# Design review: a nanobody against a bacterial histidine kinase

The starting design is a nanobody (VHH) modelled against the strands and adjoining loops of a bacterial histidine kinase, possibly a single domain of it.

Target sequence: MIDFIARNFQDNHLAGLLIGKYYRAKELGLELIFDPACFVDRLPTALSHNEWISIVGNLLDNAYNASLRQPQGSKQIECLINSDGQEVIIEIADQGCGIDEALRDRIFERGVTSSASKDHGIGLWLVRSYVEQAGGSIVVENNIPFGTIFTLYIPLTRDEHHG

Starting nanobody: QVQLQESGGGLVQPGGSLRLSCAASGRTDGIRTMSWFRQAPGKEREFVATAYTLSDSTFYADSVQGRFTVSRDNAKNTVYLQMNSLKPEDTAVYYCAILVFLSGSGSTVYWGQGTQVTVSS

Co-folded model of the target and the binder:
């Protein structure tokens, strides 16, 4: 696993985060699975390395917490981070408790949390803030049989023109 | 677009066995999860079993654990449900559901049309 991450992620800070999150999942009784198509050689220029680490770290922590709140569910989390030459795509899919439909439109609001989160409901708010700063987009969908899929599209360079 | 073809349903006696199959065709790159659900008359659709494409993991509803086995044939993009020790309460329409990742538009779940399983003496 370490060799896969090191070969496919050229940013050492992002690679270090992913290695740490991989072993953290094991400590929690979870399994972090990287899609074979994972590959990033260049990060988008609109965000700092720390902001990128914050996006990925907060999404993974959210998936871990959701999985732990569903003790009867599958313990695997799927992660795809890939650059297609125009944007970075992040997909993080869990088999956890899911998102209450009544909360779906509010999960990115500052301070909104369904449990005693250590970040006090700030993590997803930061993710959305950084994605918007980079001119990207976020999609949240139901997973099957259970859980949530977060998909982010972050352009490598911010478009300065509005269509 | 993905098209699903389910087969293998039918009438069996209690204690009998059936094997369902669901073949996916079309744009099948990006299939992540291949699942079986069922719906009995007058009841809500319920989860039965799931196979994952990025691991060898499987996951089962408690009511079928130990009796049903889900498996995949990657070359044929086909998921199977081997149903053993069938009981009258397993009578339902069985549906295939496949999650596909669509780059640029998120993920989409495709549903089959269903195949009837009837367990009766």
């Amino acid at each position: 696993m370490i060799d896969f991450i090191a070969r496919n992620f050229q940013d050492n800070h992002l690679a270090g985060l992913l290695i740490g999150k991989y072993y953290r999942a094991k400590e929690l009784g979870l399994e972090l699975i990287f899609d074979p198509a994972c590959f990033v050689d260049r990060l988008p220029t609109a965000l700092s390395h720390n902001e990128w680490i914050s996006i990925v770290g907060n999404l993974l922590d959210n998936a871990y917490n959701a999985s732990l709140r569903q003790p009867q569910g599958s313990k695997q989390i799927e992660c795809l981070i890939n650059s297609d030459g125009q944007e970075v795509i992040i997909e993080i899919a869990d088999q956890g408790c899911g998102i209450d439909e009544a909360l779906r439109d509010r999960i990115f609001e500052r301070g909104v949390t369904s449990s005693a989160s250590k970040d006090h409901g700030i993590g997803l708010w930061l993710v959305r803030s950084y994605v918007e700063q980079a001119g990207g987009s976020i999609v949240v969908e139901n997973n099957i049989p259970f859980g949530t899929i977060f998909t982010l599209y972050i352009p490598l360079t911010r478009d300065e023109h509005h269509g | 677009q993905v098209q699903l073809q389910e087969s293998g349903g039918g009438l069996v006696q209690p204690g009998g066995s059936l094997r369902l199959s669901c073949a996916a065709s079309g744009r099948t790159d990006g299939i992540r999860t291949m699942s079986w659900f069922r719906q009995a008359p007058g009841k809500e659709r319920e989860f039965v079993a799931t196979a994952y494409t990025l691991s060898d993991s499987t996951f089962y509803a408690d009511s079928v654990q130990g009796r049903f086995t889900v498996s995949r044939d990657n070359a044929k993009n086909t998921v199977y449900l081997q149903m053993n020790s069938l009981k009258p309460e397993d009578t339902a329409v069985y549906y295939c559901a496949i999650l596909v990742f669509l780059s640029g538009s998120g993920s989409t779940v495709y549903w089959g049309q269903g195949t009837q399983v009837t367990v009766s003496s």

Numbering runs sequentially along each chain rather than by an antibody scheme. All structures and binding changes here are computed, not measured in the lab.

The binder's Thr33, Phe37, Phe47, Thr50, Leu99 and Val109 gather around the target's Ile144–Pro145–Phe146 loop. In CDR2, Tyr52, Ser55 and Phe59 cover target Gln72 to Gln76, while Leu54 rests against target Asp35 and Glu78. Arg32 of CDR1 forms a salt bridge with that aspartate, and CDR3 reaches across the strands to target Leu80, Glu91 and Tyr153.

Each step makes substitutions in the incumbent, the best binder design so far.

## CDR2 and the acidic patch

Step 1. Leu54Met/Ser105Leu is predicted to be strongly unfavorable against this target. In the incumbent, Leu54 lies against target Asp35 and Glu78, and Ser105 has a backbone hydrogen bond to target Tyr153. The variant cannot be placed reliably, so its contacts offer no explanation.

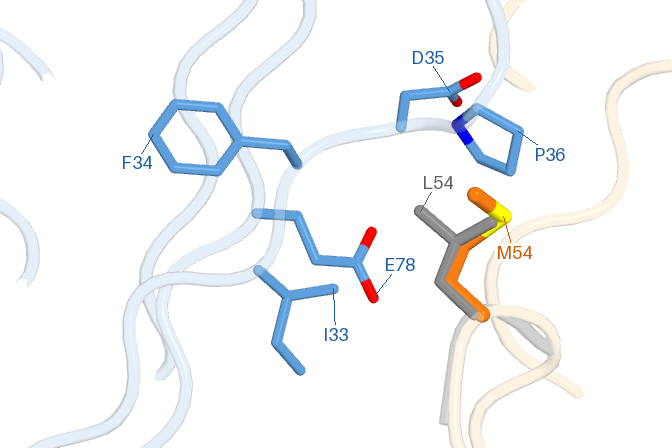
Leu54Met, laid onto the earlier design's pose, near target Asp35 and Glu78, with the old side chain gray, the new one orange and target residues blue. Each close-up shows one of several predicted models, with close polar atoms joined by dashes; the text follows the consensus of the predictions, so the two can differ.

Step 2. It seems that Leu54Tyr/Phe59Gln, placed in the incumbent, is highly unfavorable to predicted binding. It enlarges position 54 and removes the ring that covers target Gln72, Gly73, Ser74 and Phe146. Either could matter, and no dependable pose emerges.

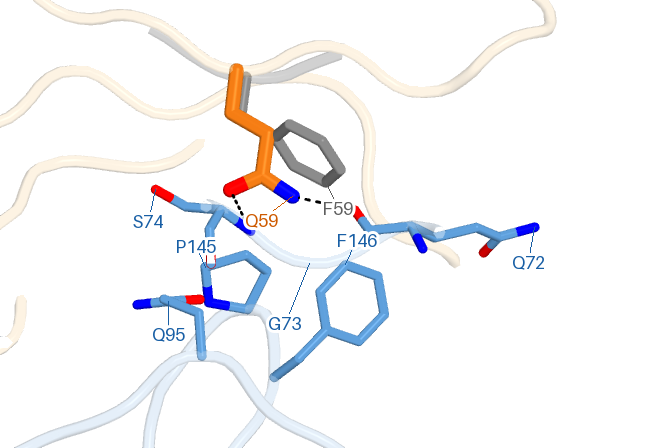
Phe59Gln beside target Gln72, Gly73, Ser74 and Phe146.

Step 3. Arg32Asn/Phe59Thr likely makes the nanobody a much looser binder in the model. Asparagine lacks the charge for the salt bridge to target Asp35, and threonine offers less packing surface than phenylalanine. Both are plausible costs, though the new binding mode is uncertain.

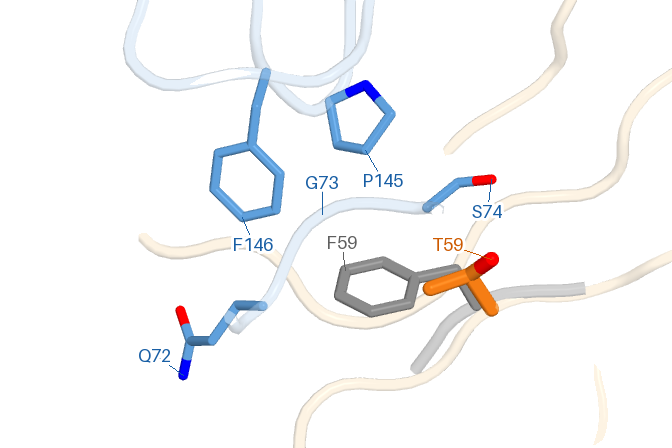
Phe59Thr near target Gln72, Ser74 and Phe146.

Step 4. In terms of computed binding, Leu54Met/Ile98Thr is a large setback. Binder Ile98 only grazes target Ile144 beforehand, and the variant has no trustworthy pose. The recurrence of methionine casts suspicion on position 54 without isolating it. The starting design remains the incumbent.

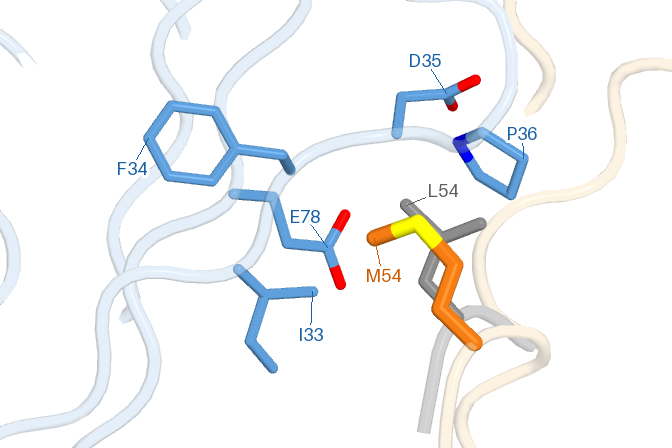
Leu54Met with target Ile33, Asp35, Pro36 and Glu78.

## CDR3 and the surface around target Gln76

Step 5. Engineered into the incumbent, Ser105Val tightens predicted binding and is carried forward. The backbone hydrogen bond to target Tyr153 gives way to a glancing contact, which does not explain the gain. A β-branched residue might favor a useful loop shape, but that is conjecture.

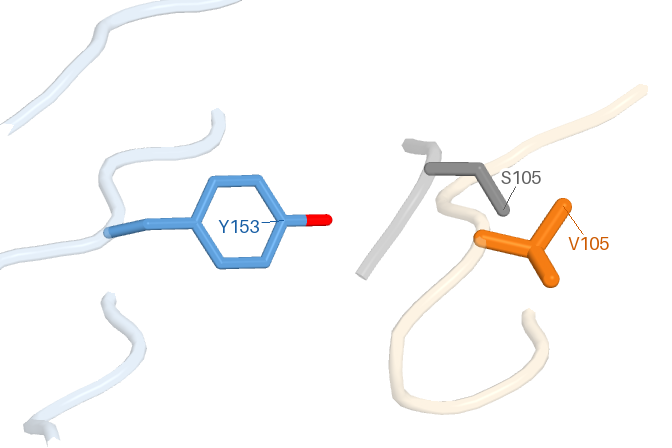
Ser105Val next to target Tyr153.

Step 6. The Ser55His/Phe59Tyr form is expected to grip the target far less tightly. His55 trades serine's hydrogen bond to target Gln76 for one to Glu78. Tyr59 bonds to the backbone of target Gln72 and reaches Phe146, but leaves Ser74. Binder Tyr52 also loses its packing against target Ser74 and Gln76, suggesting that the new bonds come at the expense of CDR2's fit.

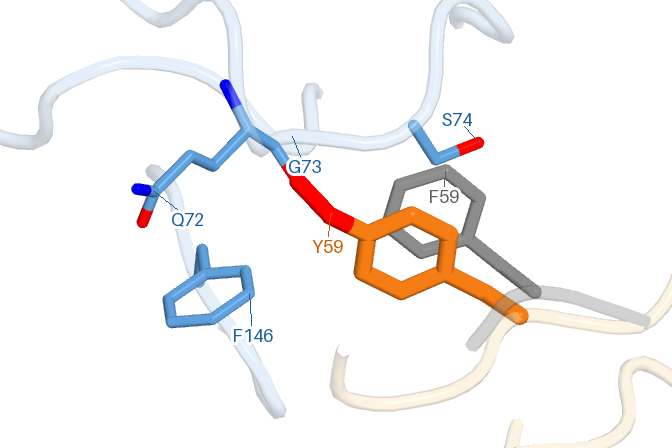
Phe59Tyr among target Gln72, Gly73, Ser74 and Phe146.

Step 7. Val109Ser has essentially no predicted effect, and the incumbent keeps valine. Serine still meets target Ile144, as binder Trp111 now does, while binder Thr33 swaps packing there for a hydrogen bond to the target backbone. These neighbors may compensate for the smaller side chain.

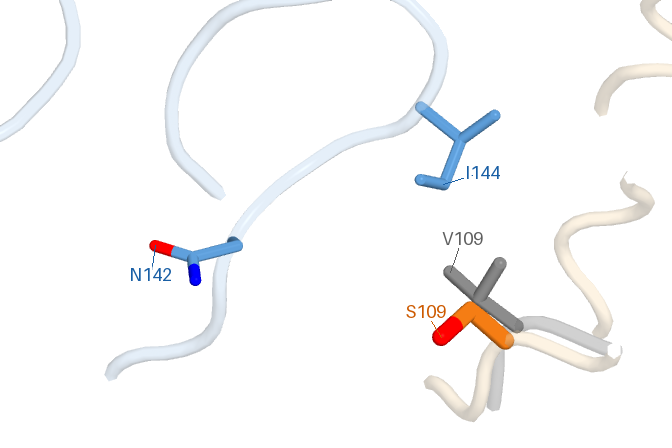
Val109Ser beside target Asn142 and Ile144.

Step 8. Ser55Met, placed in the incumbent, seems very unfavorable to modelled binding. Methionine keeps contact with target Ile33, which binder Leu54 now also touches, but the hydrogen bond to target Gln76 disappears. Histidine loses the same bond, so a small hydroxyl-bearing side chain probably suits this spot.

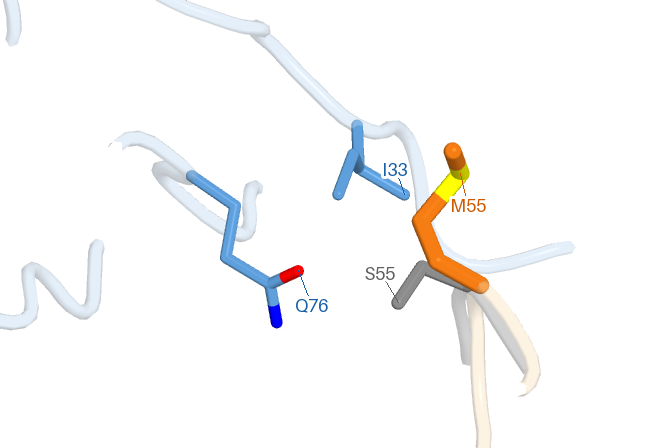
Ser55Met with target Ile33 and Gln76.

## CDR1 and CDR2 around target Asp35, Ser74 and Glu78

Step 9. Ser35Ile/Leu54Phe likely yields a far looser binder, according to the prediction. Binder Ser35 only brushes target Ile144 and Pro145, while Leu54 already lies against the acidic patch. Added bulk could crowd either site, but the variant's placement is too uncertain to tell.

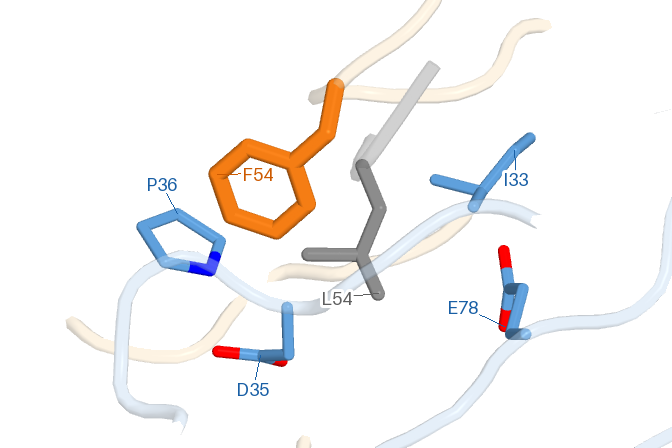
Leu54Phe near target Ile33, Asp35 and Glu78.

Step 10. For predicted binding, Leu54Arg/Gly104Arg is a long way backward from the incumbent. Arginine at 54 looks complementary to target Asp35 and Glu78, yet no reliable complex results. Losing the flexible Gly104, which scarcely meets target Tyr153, could equally be responsible.

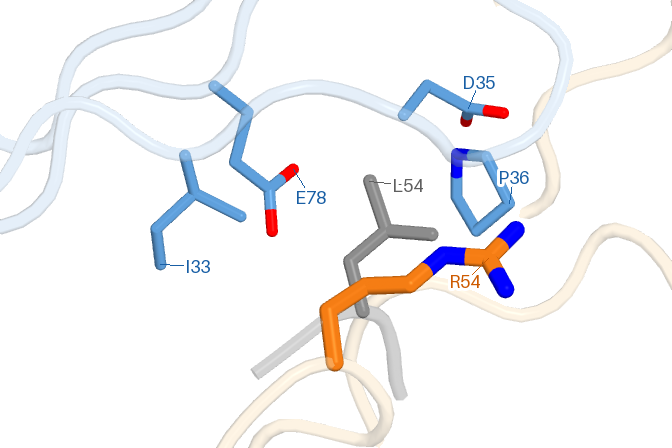
Leu54Arg beside target Asp35, Pro36 and Glu78.

Step 11. Built into the incumbent, Ser57Tyr/Ile98Trp greatly loosens computed binding. Tyr57 replaces serine's hydrogen bond to target Gln76 with packing against Gln76 and Ser74. Binder Tyr52 and Phe59 lose their respective contacts with those residues, so the rings may be competing for one surface. Position 98 stays marginal to the interface.

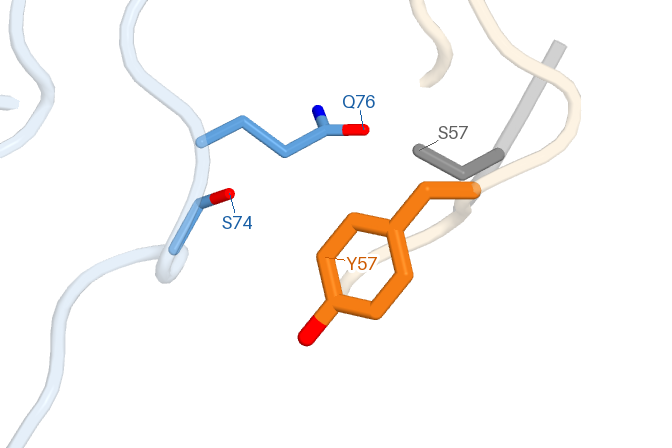
Ser57Tyr with target Ser74 and Gln76.

Step 12. The Thr33Arg/Phe59Leu form is predicted to hold the target much less tightly. Arg33 keeps the packing against target Ile144 and adds a salt bridge to Glu78 and hydrogen bonds to Asn143 and the Ile144 backbone. However, Leu59 hardly reaches the loop that phenylalanine covers, and binder Tyr52 leaves target Gln76. The lost packing may outweigh the polar gains.

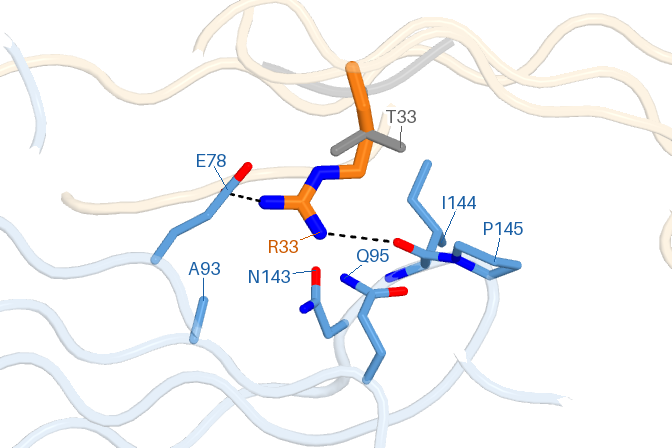
Thr33Arg among target Glu78, Asn143 and Ile144.

## The surroundings of target Pro145

Step 13. Tyr52Phe/Ser107Ala is favorable in the prediction and joins Val105 in the incumbent. Phe52 gives up the hydrogen bond to target Gln95, keeps the ring's packing and adds target Pro145, a natural partner for an aromatic face. Ala107 loses serine's hydrogen bond to target Glu91 and makes a backbone one to Glu141. Neither substitution can be credited alone.

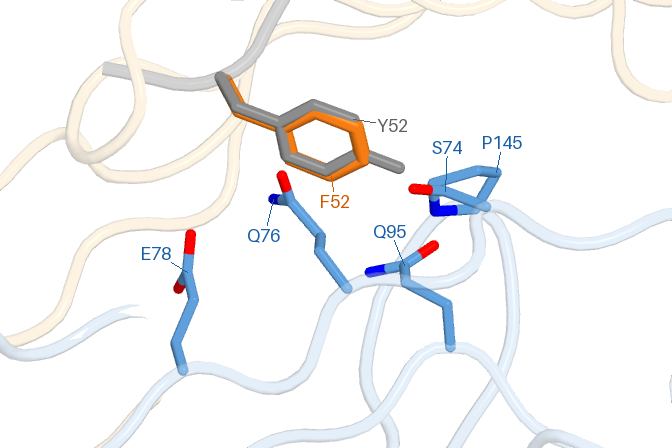
Tyr52Phe with target Ser74, Gln76, Gln95 and Pro145.

Step 14. It appears that Ser35Val/Phe52Tyr is strongly unfavorable to modelled binding. The restored hydroxyl bonds to target Ser74 and Gln95, but the ring leaves Pro145. Val35 presses against target Ile144 and Pro145, while binder Thr33 loses its packing there. Valine may displace better contacts, although the reversion confounds that reading.

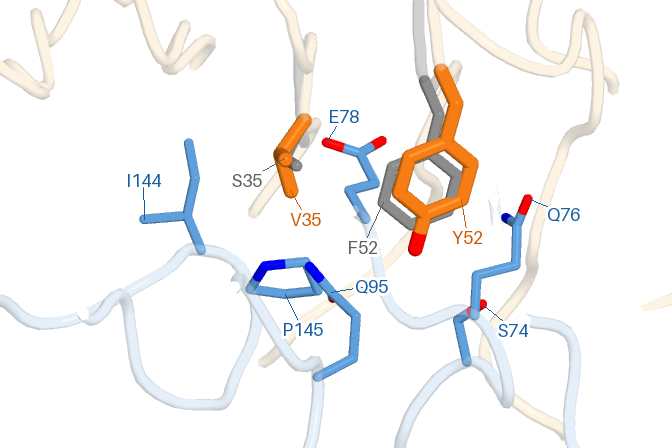
Phe52Tyr and Ser35Val near target Ser74, Gln95, Ile144 and Pro145.

Step 15. Thr50Phe is expected to make the nanobody a much looser binder. Threonine sits directly against target Pro145, probably leaving no room for a phenyl ring. No dependable pose is available to confirm this.

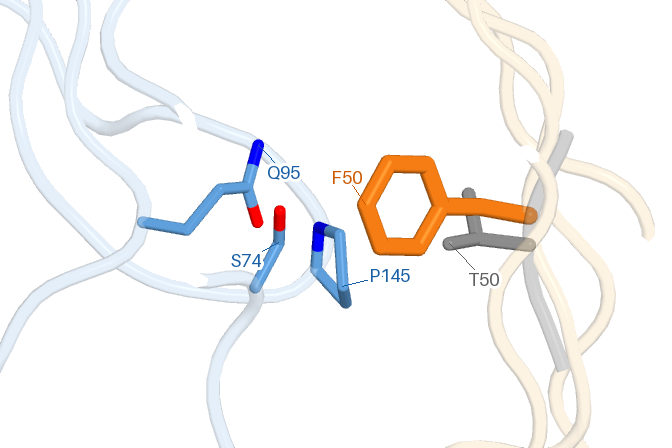
Thr50Phe beside target Ser74, Gln95 and Pro145.

Step 16. In computed binding, Arg32Asp/Ser35Arg is a major loss. The incumbent's Arg32 pairs with target Asp35 and Glu91, which would likely repel aspartate, and arginine at binder position 35 may crowd target Pro145. The variant's contacts remain unresolved.

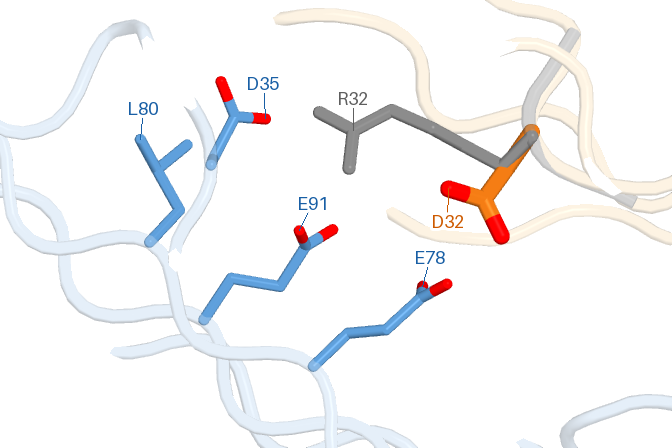
Arg32Asp, laid onto the earlier design's pose, near target Asp35, Glu78 and Glu91.

Step 17. Introduced into the incumbent, Thr50Ile/Ser103Pro sharply loosens predicted binding. Ile50 only skims target Pro145, and binder Phe52 and Thr33 lose their packing against the same loop. As with phenylalanine, extra bulk at 50 may spoil the fit. Pro103, like serine, hardly contacts target Ile89, but could constrain CDR3.

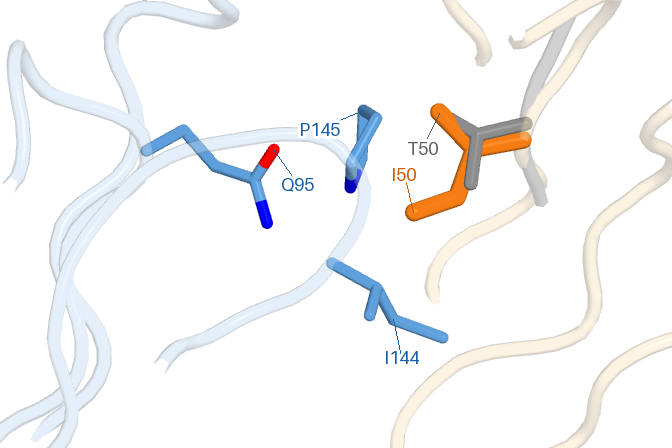
Thr50Ile with target Gln95, Ile144 and Pro145.

## CDR3 and the strand surface

Step 18. The Ser103Ile/Val105Glu form is predicted to grip the target more tightly and becomes the incumbent. Where serine only brushes target Ile89, Ile103 settles against both Ile89 and Leu80, and binder Phe101 gains target Leu80 and Thr151. Position 105 goes from no stable contact to grazing target Tyr153. Better hydrophobic coverage is a plausible explanation, though the substitutions are not tested separately.

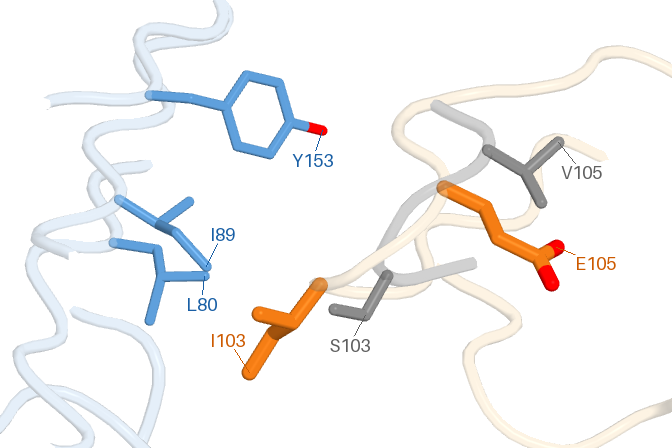
Ser103Ile and Val105Glu with target Leu80, Ile89 and Tyr153.

## The whole interface

The best design overall carries Tyr52Phe/Ser103Ile/Ser105Glu/Ser107Ala relative to the start. Its predicted binding is far better, and its interface is modelled with confidence.

Final nanobody: QVQLQESGGGLVQPGGSLRLSCAASGRTDGIRTMSWFRQAPGKEREFVATAFTLSDSTFYADSVQGRFTVSRDNAKNTVYLQMNSLKPEDTAVYYCAILVFLIGEGATVYWGQGTQVTVSS

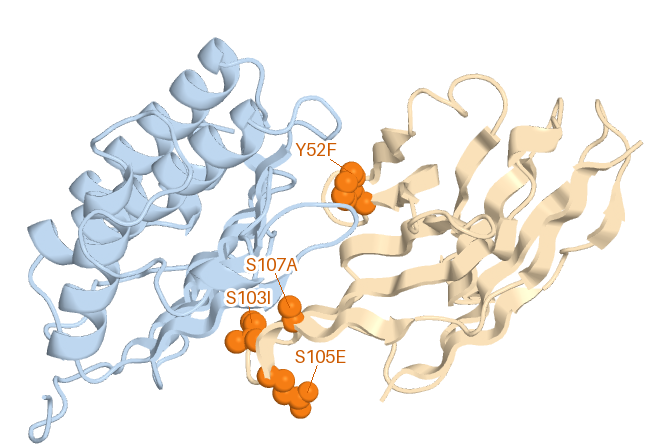
The final complex, with the target pale blue, the binder pale orange and side chains that differ from the start as orange spheres.

The predictions favor a close, largely hydrophobic fit around target Ile144 to Phe146, supplied by binder Thr33, Phe37, Phe47, Thr50, Phe52, Leu99 and Val109, with serine tolerated at 109. They also favor nonpolar side chains at binder 101 and 103, over target Leu80 and Ile89.

On the polar surface, the preferred binder keeps a positive Arg32 among target Asp35, Glu78 and Glu91, and a small Ser55 bonded to target Gln76. It also keeps Leu54 against the acidic patch and the Phe59 ring over target Gln72 to Ser74.

The clearest things to avoid are bulk at binder 50 and a long side chain in place of the hydroxyl at 55. Replacing binder Arg32, Leu54 or Phe59, or enlarging Ser35, is also disfavored, although that evidence comes only from paired substitutions. New polar contacts do not improve predicted binding in the variants that give up CDR2's aromatic packing.